# Side-chain swaps in a minibinder against a Marinomonas PAS fold protein

The starting design is a 78-residue minibinder that lays two helices against a PAS fold-containing protein from Marinomonas.

Target sequence: MSNKAEGMADLHWMFDMLHHIDVGLVVLDSKYRVQLWNNFMENHSGISSSIAKQQSLLTLYPELDTGWLHQKLDNVFGLKTPIFISWEQRPYLFPFKSYRPITGIADKMYQNVAIRPISSPDGSIKNICLVVYDVTDIATNKMALSSANQKLRRLSQALSK

Starting design: GEESEDEKELRKGYKEILSLLQLYHRIAQGLVDDVERVIAGYPLSEDDVSLLKFMRNTLKRLVKLFEKLIKMAKEKLS

Binder helix 1 runs along the target helix bearing L11, M14 and L18, then crosses strands around F84 and R116. Helix 2 comes back past the target's Y133 and I21 to W13. The interface is mostly hydrophobic, with salt bridges toward its ends. All structures and effects here come from a prediction model, so real binding may differ.

Each candidate makes one swap in the working design, the best version so far.

## Y to I at position 14

Swapping Y to I at position 14, in helix 1, is expected to reduce affinity. The tyrosine lies against target L11 and M14 and hydrogen-bonds to the backbone of G7. Isoleucine is shorter and has no hydroxyl, which may matter, but this candidate cannot be placed reliably enough to read its contacts. Y14 stays.

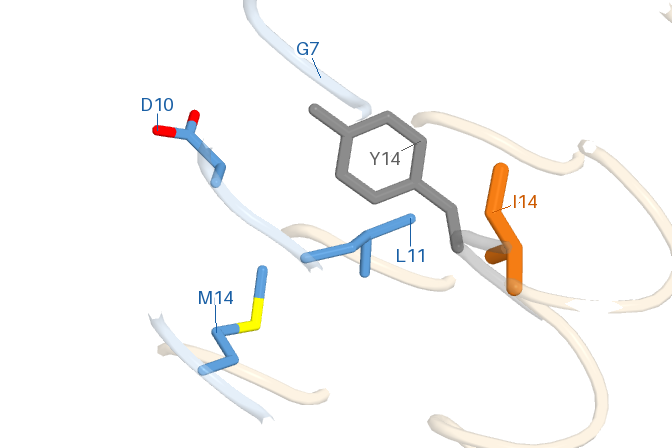
Y to I at position 14, with the old side chain in gray, the new one in orange, and target G7, D10, L11 and M14 in blue. Only one of the repeated predictions is pictured each time, with dashes for its possible hydrogen bonds; the description keeps to bonds found in a majority of the models.

## L to S at position 59

L to S at position 59, in helix 2, is expected to enhance affinity greatly. Leucine rests against target Y133, whereas serine hydrogen-bonds to it. A tyrosine offers a hydroxyl as well as a ring, and a small polar partner seems to suit this one better. S59 joins the working design.

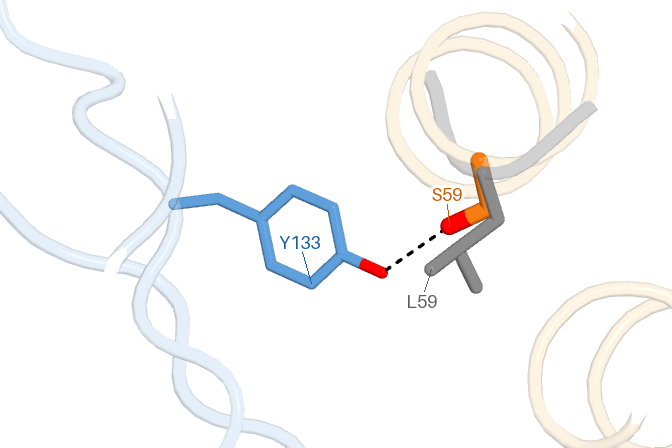
L to S at position 59, beside target Y133.

## I to L at position 17

Predicted affinity hardly moves with I to L at position 17. Both isomers reach from helix 1 to target L11, M14 and F15, though leucine loses L18. Most of the hydrophobic patch remains covered, which probably explains the tolerance. I17 is kept.

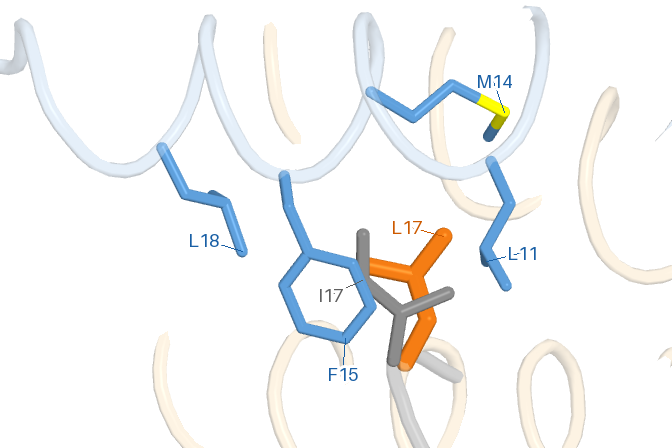
I to L at position 17, among target L11, M14, F15 and L18.

## L to V at position 31

Changing L to V at position 31, in helix 1, is expected to enhance affinity. Leucine presses on target strand residues R116 and V131, while valine only grazes them, along with A114 and Y133. Binder M55 also gains contact with target A114, so the smaller residue may let its neighbors settle against the strands. V31 is carried forward.

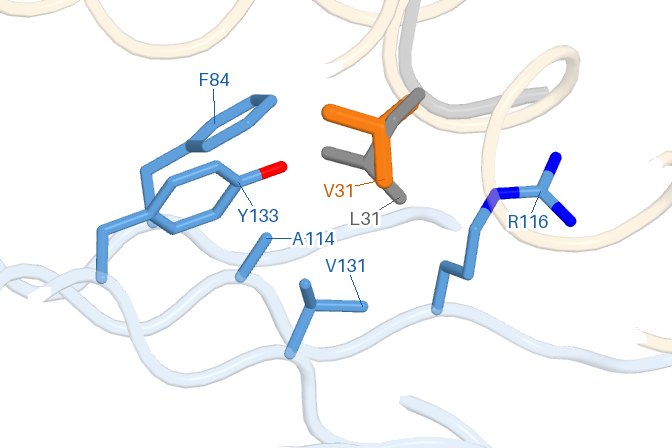
L to V at position 31, facing target F84, A114, R116, V131 and Y133.

## Y to R at position 14

With Y to R at position 14, affinity is expected to fall. Arginine still touches target L11 but gives up M14 and the hydrogen bond to G7. Taken with the isoleucine result, this suggests that the tyrosine ring fits the target helix better than either a branched or a long, charged side chain. The working design keeps Y14.

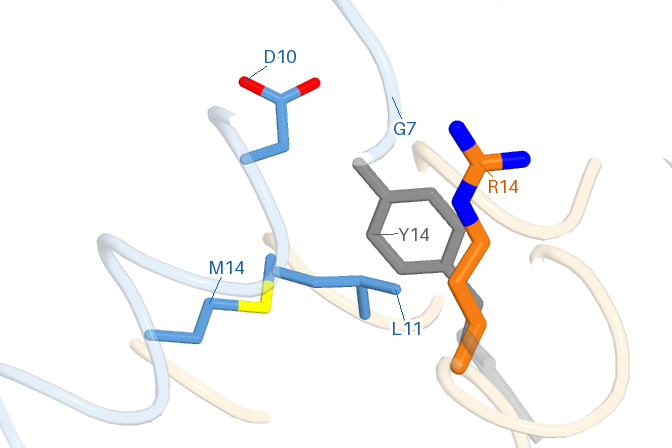
Y to R at position 14, near target G7, D10, L11 and M14.

## L to V at position 62

L to V at position 62, in helix 2, is expected to reduce affinity sharply. Leucine reaches I21 and V23 in a target loop, but valine makes no lasting contact with the target. Being one carbon shorter, it apparently cannot span the gap. The swap is dropped.

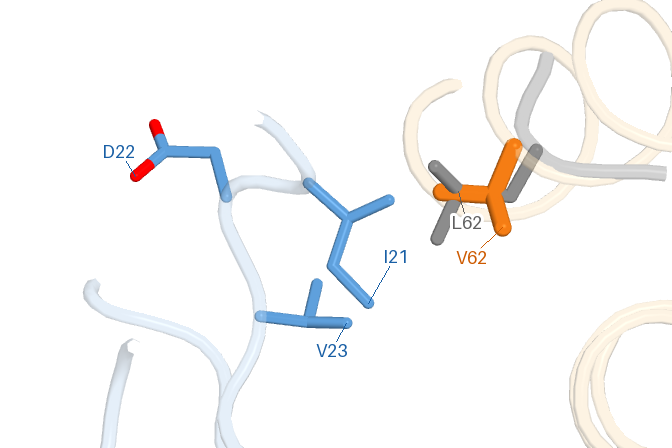
L to V at position 62, opposite target I21, D22 and V23.

## L to K at position 51

Swapping L to K at position 51, in helix 2, leaves expected affinity about the same. Leucine's contact with target W87 gives way to contact with S86 and a salt bridge to E88. The lysine also sits near target K142, where repulsion may cancel the benefit. It is not adopted.

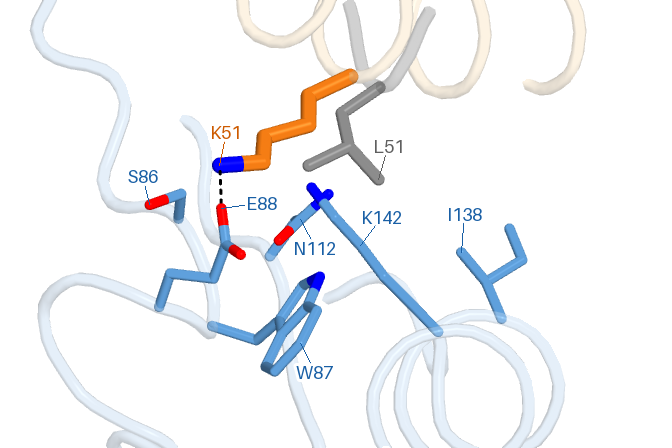
L to K at position 51, with target S86, W87, E88 and K142.

## L to V at position 20

Little change in affinity is predicted for L to V at position 20, in helix 1. Leucine leans on target L18, and valine just brushes it. Binder I17, L21 and Y24 also cover that residue, perhaps making this contact dispensable. L20 remains.

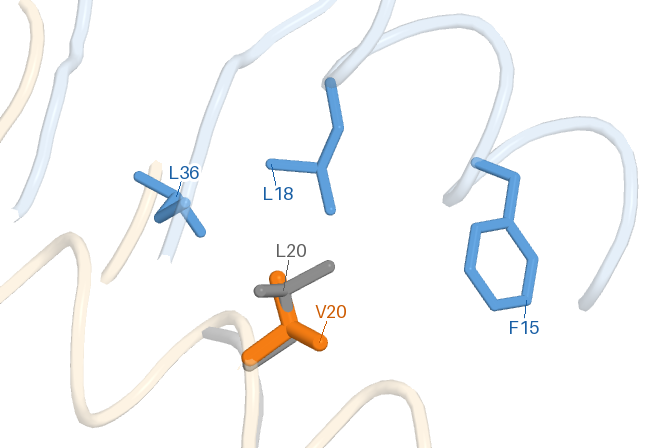
L to V at position 20, near target F15, L18 and L36.

## T to Y at position 58

T to Y at position 58, in helix 2, is expected to reduce affinity. Threonine touches target Y133. Tyrosine keeps that contact, adds D22 and V23, and hydrogen-bonds to the D22 backbone. These added contacts do not explain the loss, although fitting in a bulky ring may carry a cost. T58 stays.

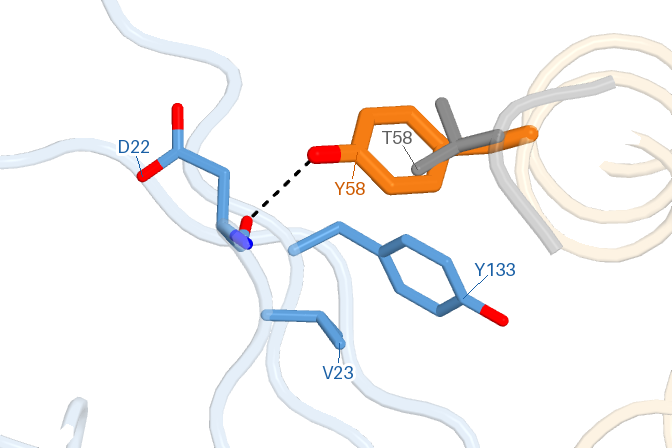
T to Y at position 58, beside target D22, V23 and Y133.

## D to L at position 34

A large drop in affinity is expected from D to L at position 34, in helix 1. Aspartate sits against target P82 and forms a salt bridge with R116. With leucine, the model finds no dependable arrangement for the complex. The likely cause is that the arginine loses its charged partner, a role no hydrocarbon can fill. D34 is retained.

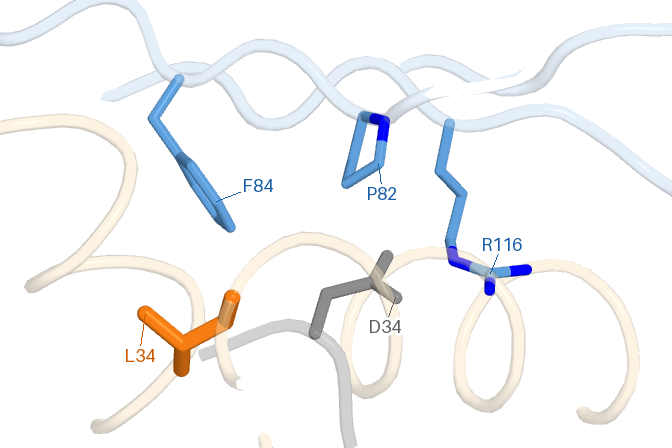
D to L at position 34, overlaid on the working design's pose, with target P82, F84 and R116.

## L to N at position 51

L to N at position 51 is expected to enhance affinity. Where leucine simply touches target W87, asparagine hydrogen-bonds to W87, E88 and N112 and lies against S86. Its neutral amide can both donate and accept hydrogen bonds without bringing a positive charge near target K142, which may be its advantage over lysine. N51 enters the working design.

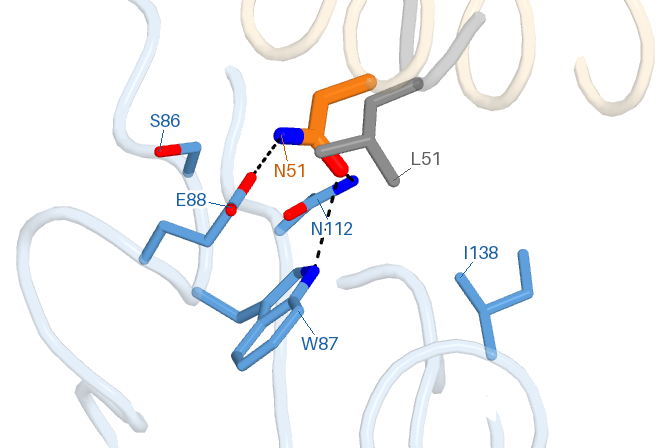
L to N at position 51, among target S86, W87, E88 and N112.

## D to K at position 47

Reversing the charge with D to K at position 47, in helix 2, has little effect on predicted affinity. Aspartate pairs with target K142 but lies close to the negative E88, while lysine pairs with E88 instead. Trading one salt bridge for another seems to come out even, and D47 stays.

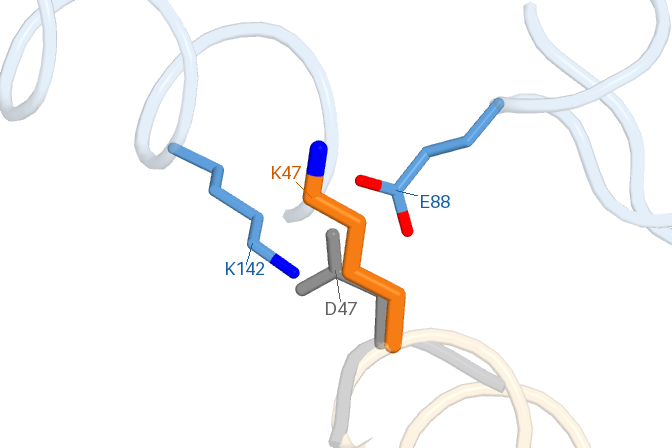
D to K at position 47, with target E88 and K142.

## E to D at position 9

Affinity is expected to hold steady with E to D at position 9, early in helix 1. The shorter acid loses glutamate's salt bridge to target K4 and finds no regular partner. Binder D6 also pairs with that lysine, which may soften the loss. E9 is kept.

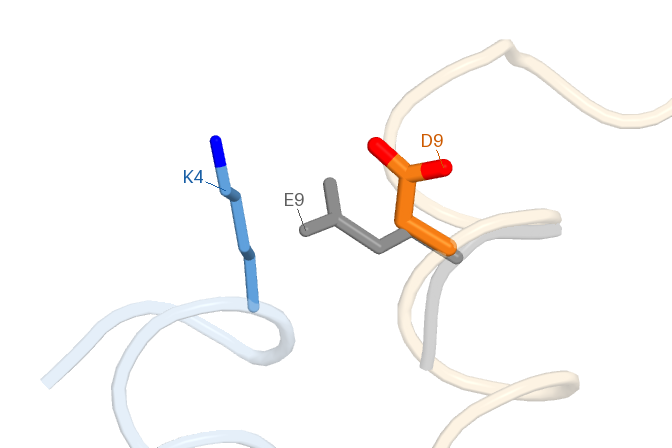
E to D at position 9, near target K4.

## R to V at position 37

R to V at position 37, late in helix 1, makes no appreciable difference to modelled affinity. Neither side chain consistently touches the target, so there seems to be little to gain or lose. The working design is unchanged.

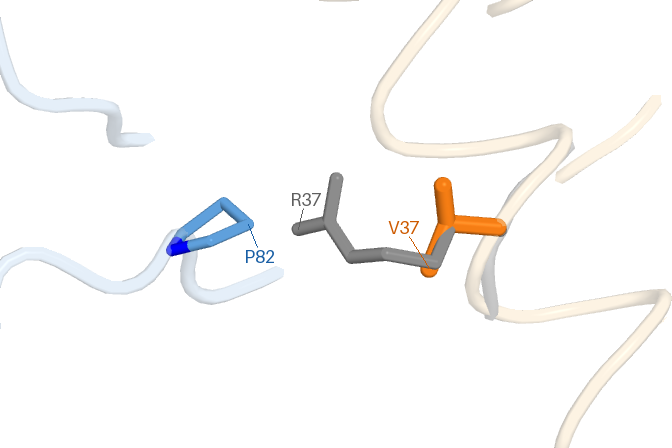
R to V at position 37, shown with target P82.

## D to W at position 6

Swapping D to W at position 6, in helix 1, is expected to leave affinity much as it is. The salt bridge to target K4 disappears, while tryptophan lies against N3 and K4. The new packing may offset the lost charge pair. D6 remains.

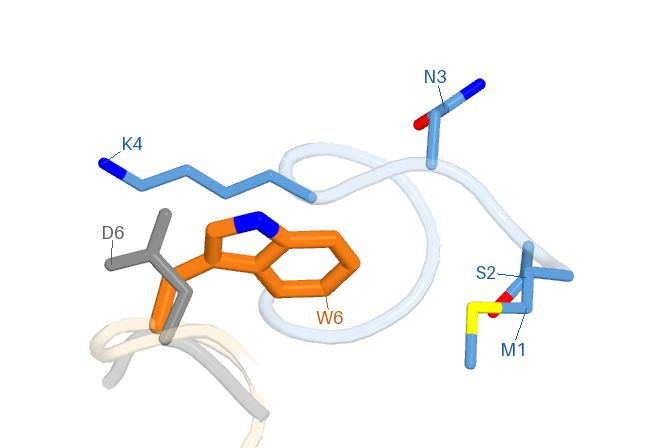
D to W at position 6, alongside target M1, S2, N3 and K4.

## I to F at position 17

For I to F at position 17, predicted affinity is essentially level. Phenylalanine meets the same target residues as isoleucine: L11, M14, F15 and L18. As with leucine, the patch appears to accept a different hydrophobic shape without rewarding it. I17 stays.

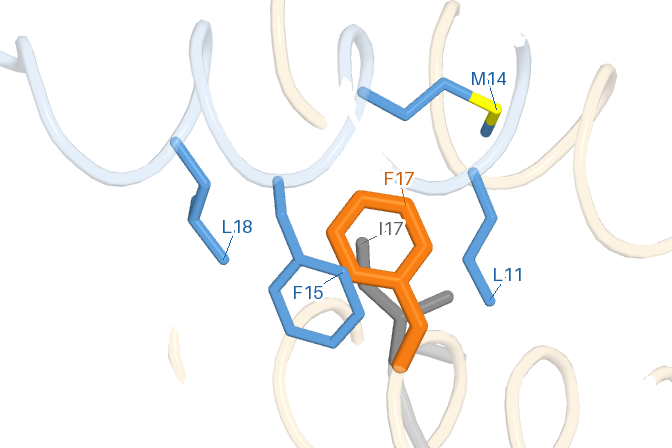
I to F at position 17, against target L11, M14, F15 and L18.

## L to M at position 69

L to M at position 69, in helix 2, is expected to be roughly neutral for affinity. Leucine contacts target W13 and M14, whereas methionine reaches M14, M17 and L18. This looks like an even exchange of hydrophobic contacts, and L69 is retained.

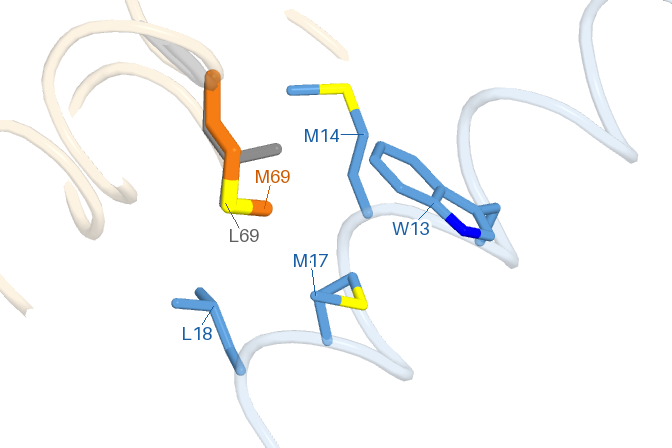
L to M at position 69, with target W13, M14, M17 and L18.

## The final design and what this target wants

The best design combines L to V at position 31, L to N at position 51 and L to S at position 59. Together they are expected to enhance affinity greatly over the start, and the interface is predicted with confidence.

Final sequence: GEESEDEKELRKGYKEILSLLQLYHRIAQGVVDDVERVIAGYPLSEDDVSNLKFMRNTSKRLVKLFEKLIKMAKEKLS

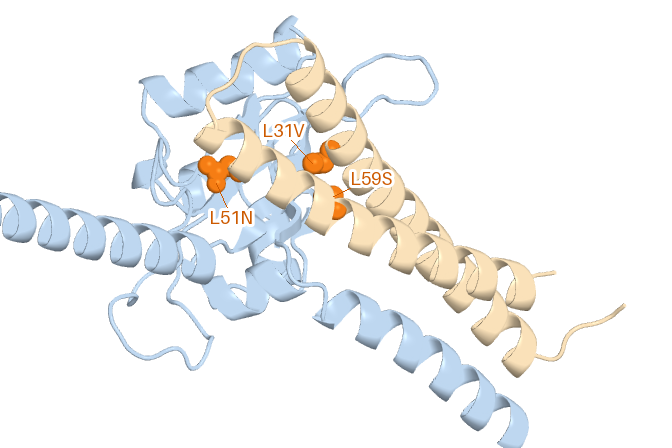
The final complex, with the target in pale blue, the binder in pale orange and the side chains that differ from the start as orange spheres.

The predictions favor a hydrophobic binder face over the target's L11 to V23 stretch, including tyrosine at binder position 14 and a leucine at 62 to reach the target loop. They also favor well-placed polar groups: aspartate at 34 for target R116, serine at 59 for target Y133, and asparagine at 51 for target W87, E88 and N112. Compact residues are preferred at binder positions 31 and 58, where valine and threonine outrank the larger alternatives tried.

The swaps to avoid, by these predictions, are above all shortening binder L62 or making D34 hydrophobic, followed by replacing Y14 with isoleucine or arginine, or putting tyrosine at 58. Binder positions 17, 20 and 69 accept the other hydrophobic residues tried, and the swaps at 6, 9, 37 and 47 leave expected affinity about where it is.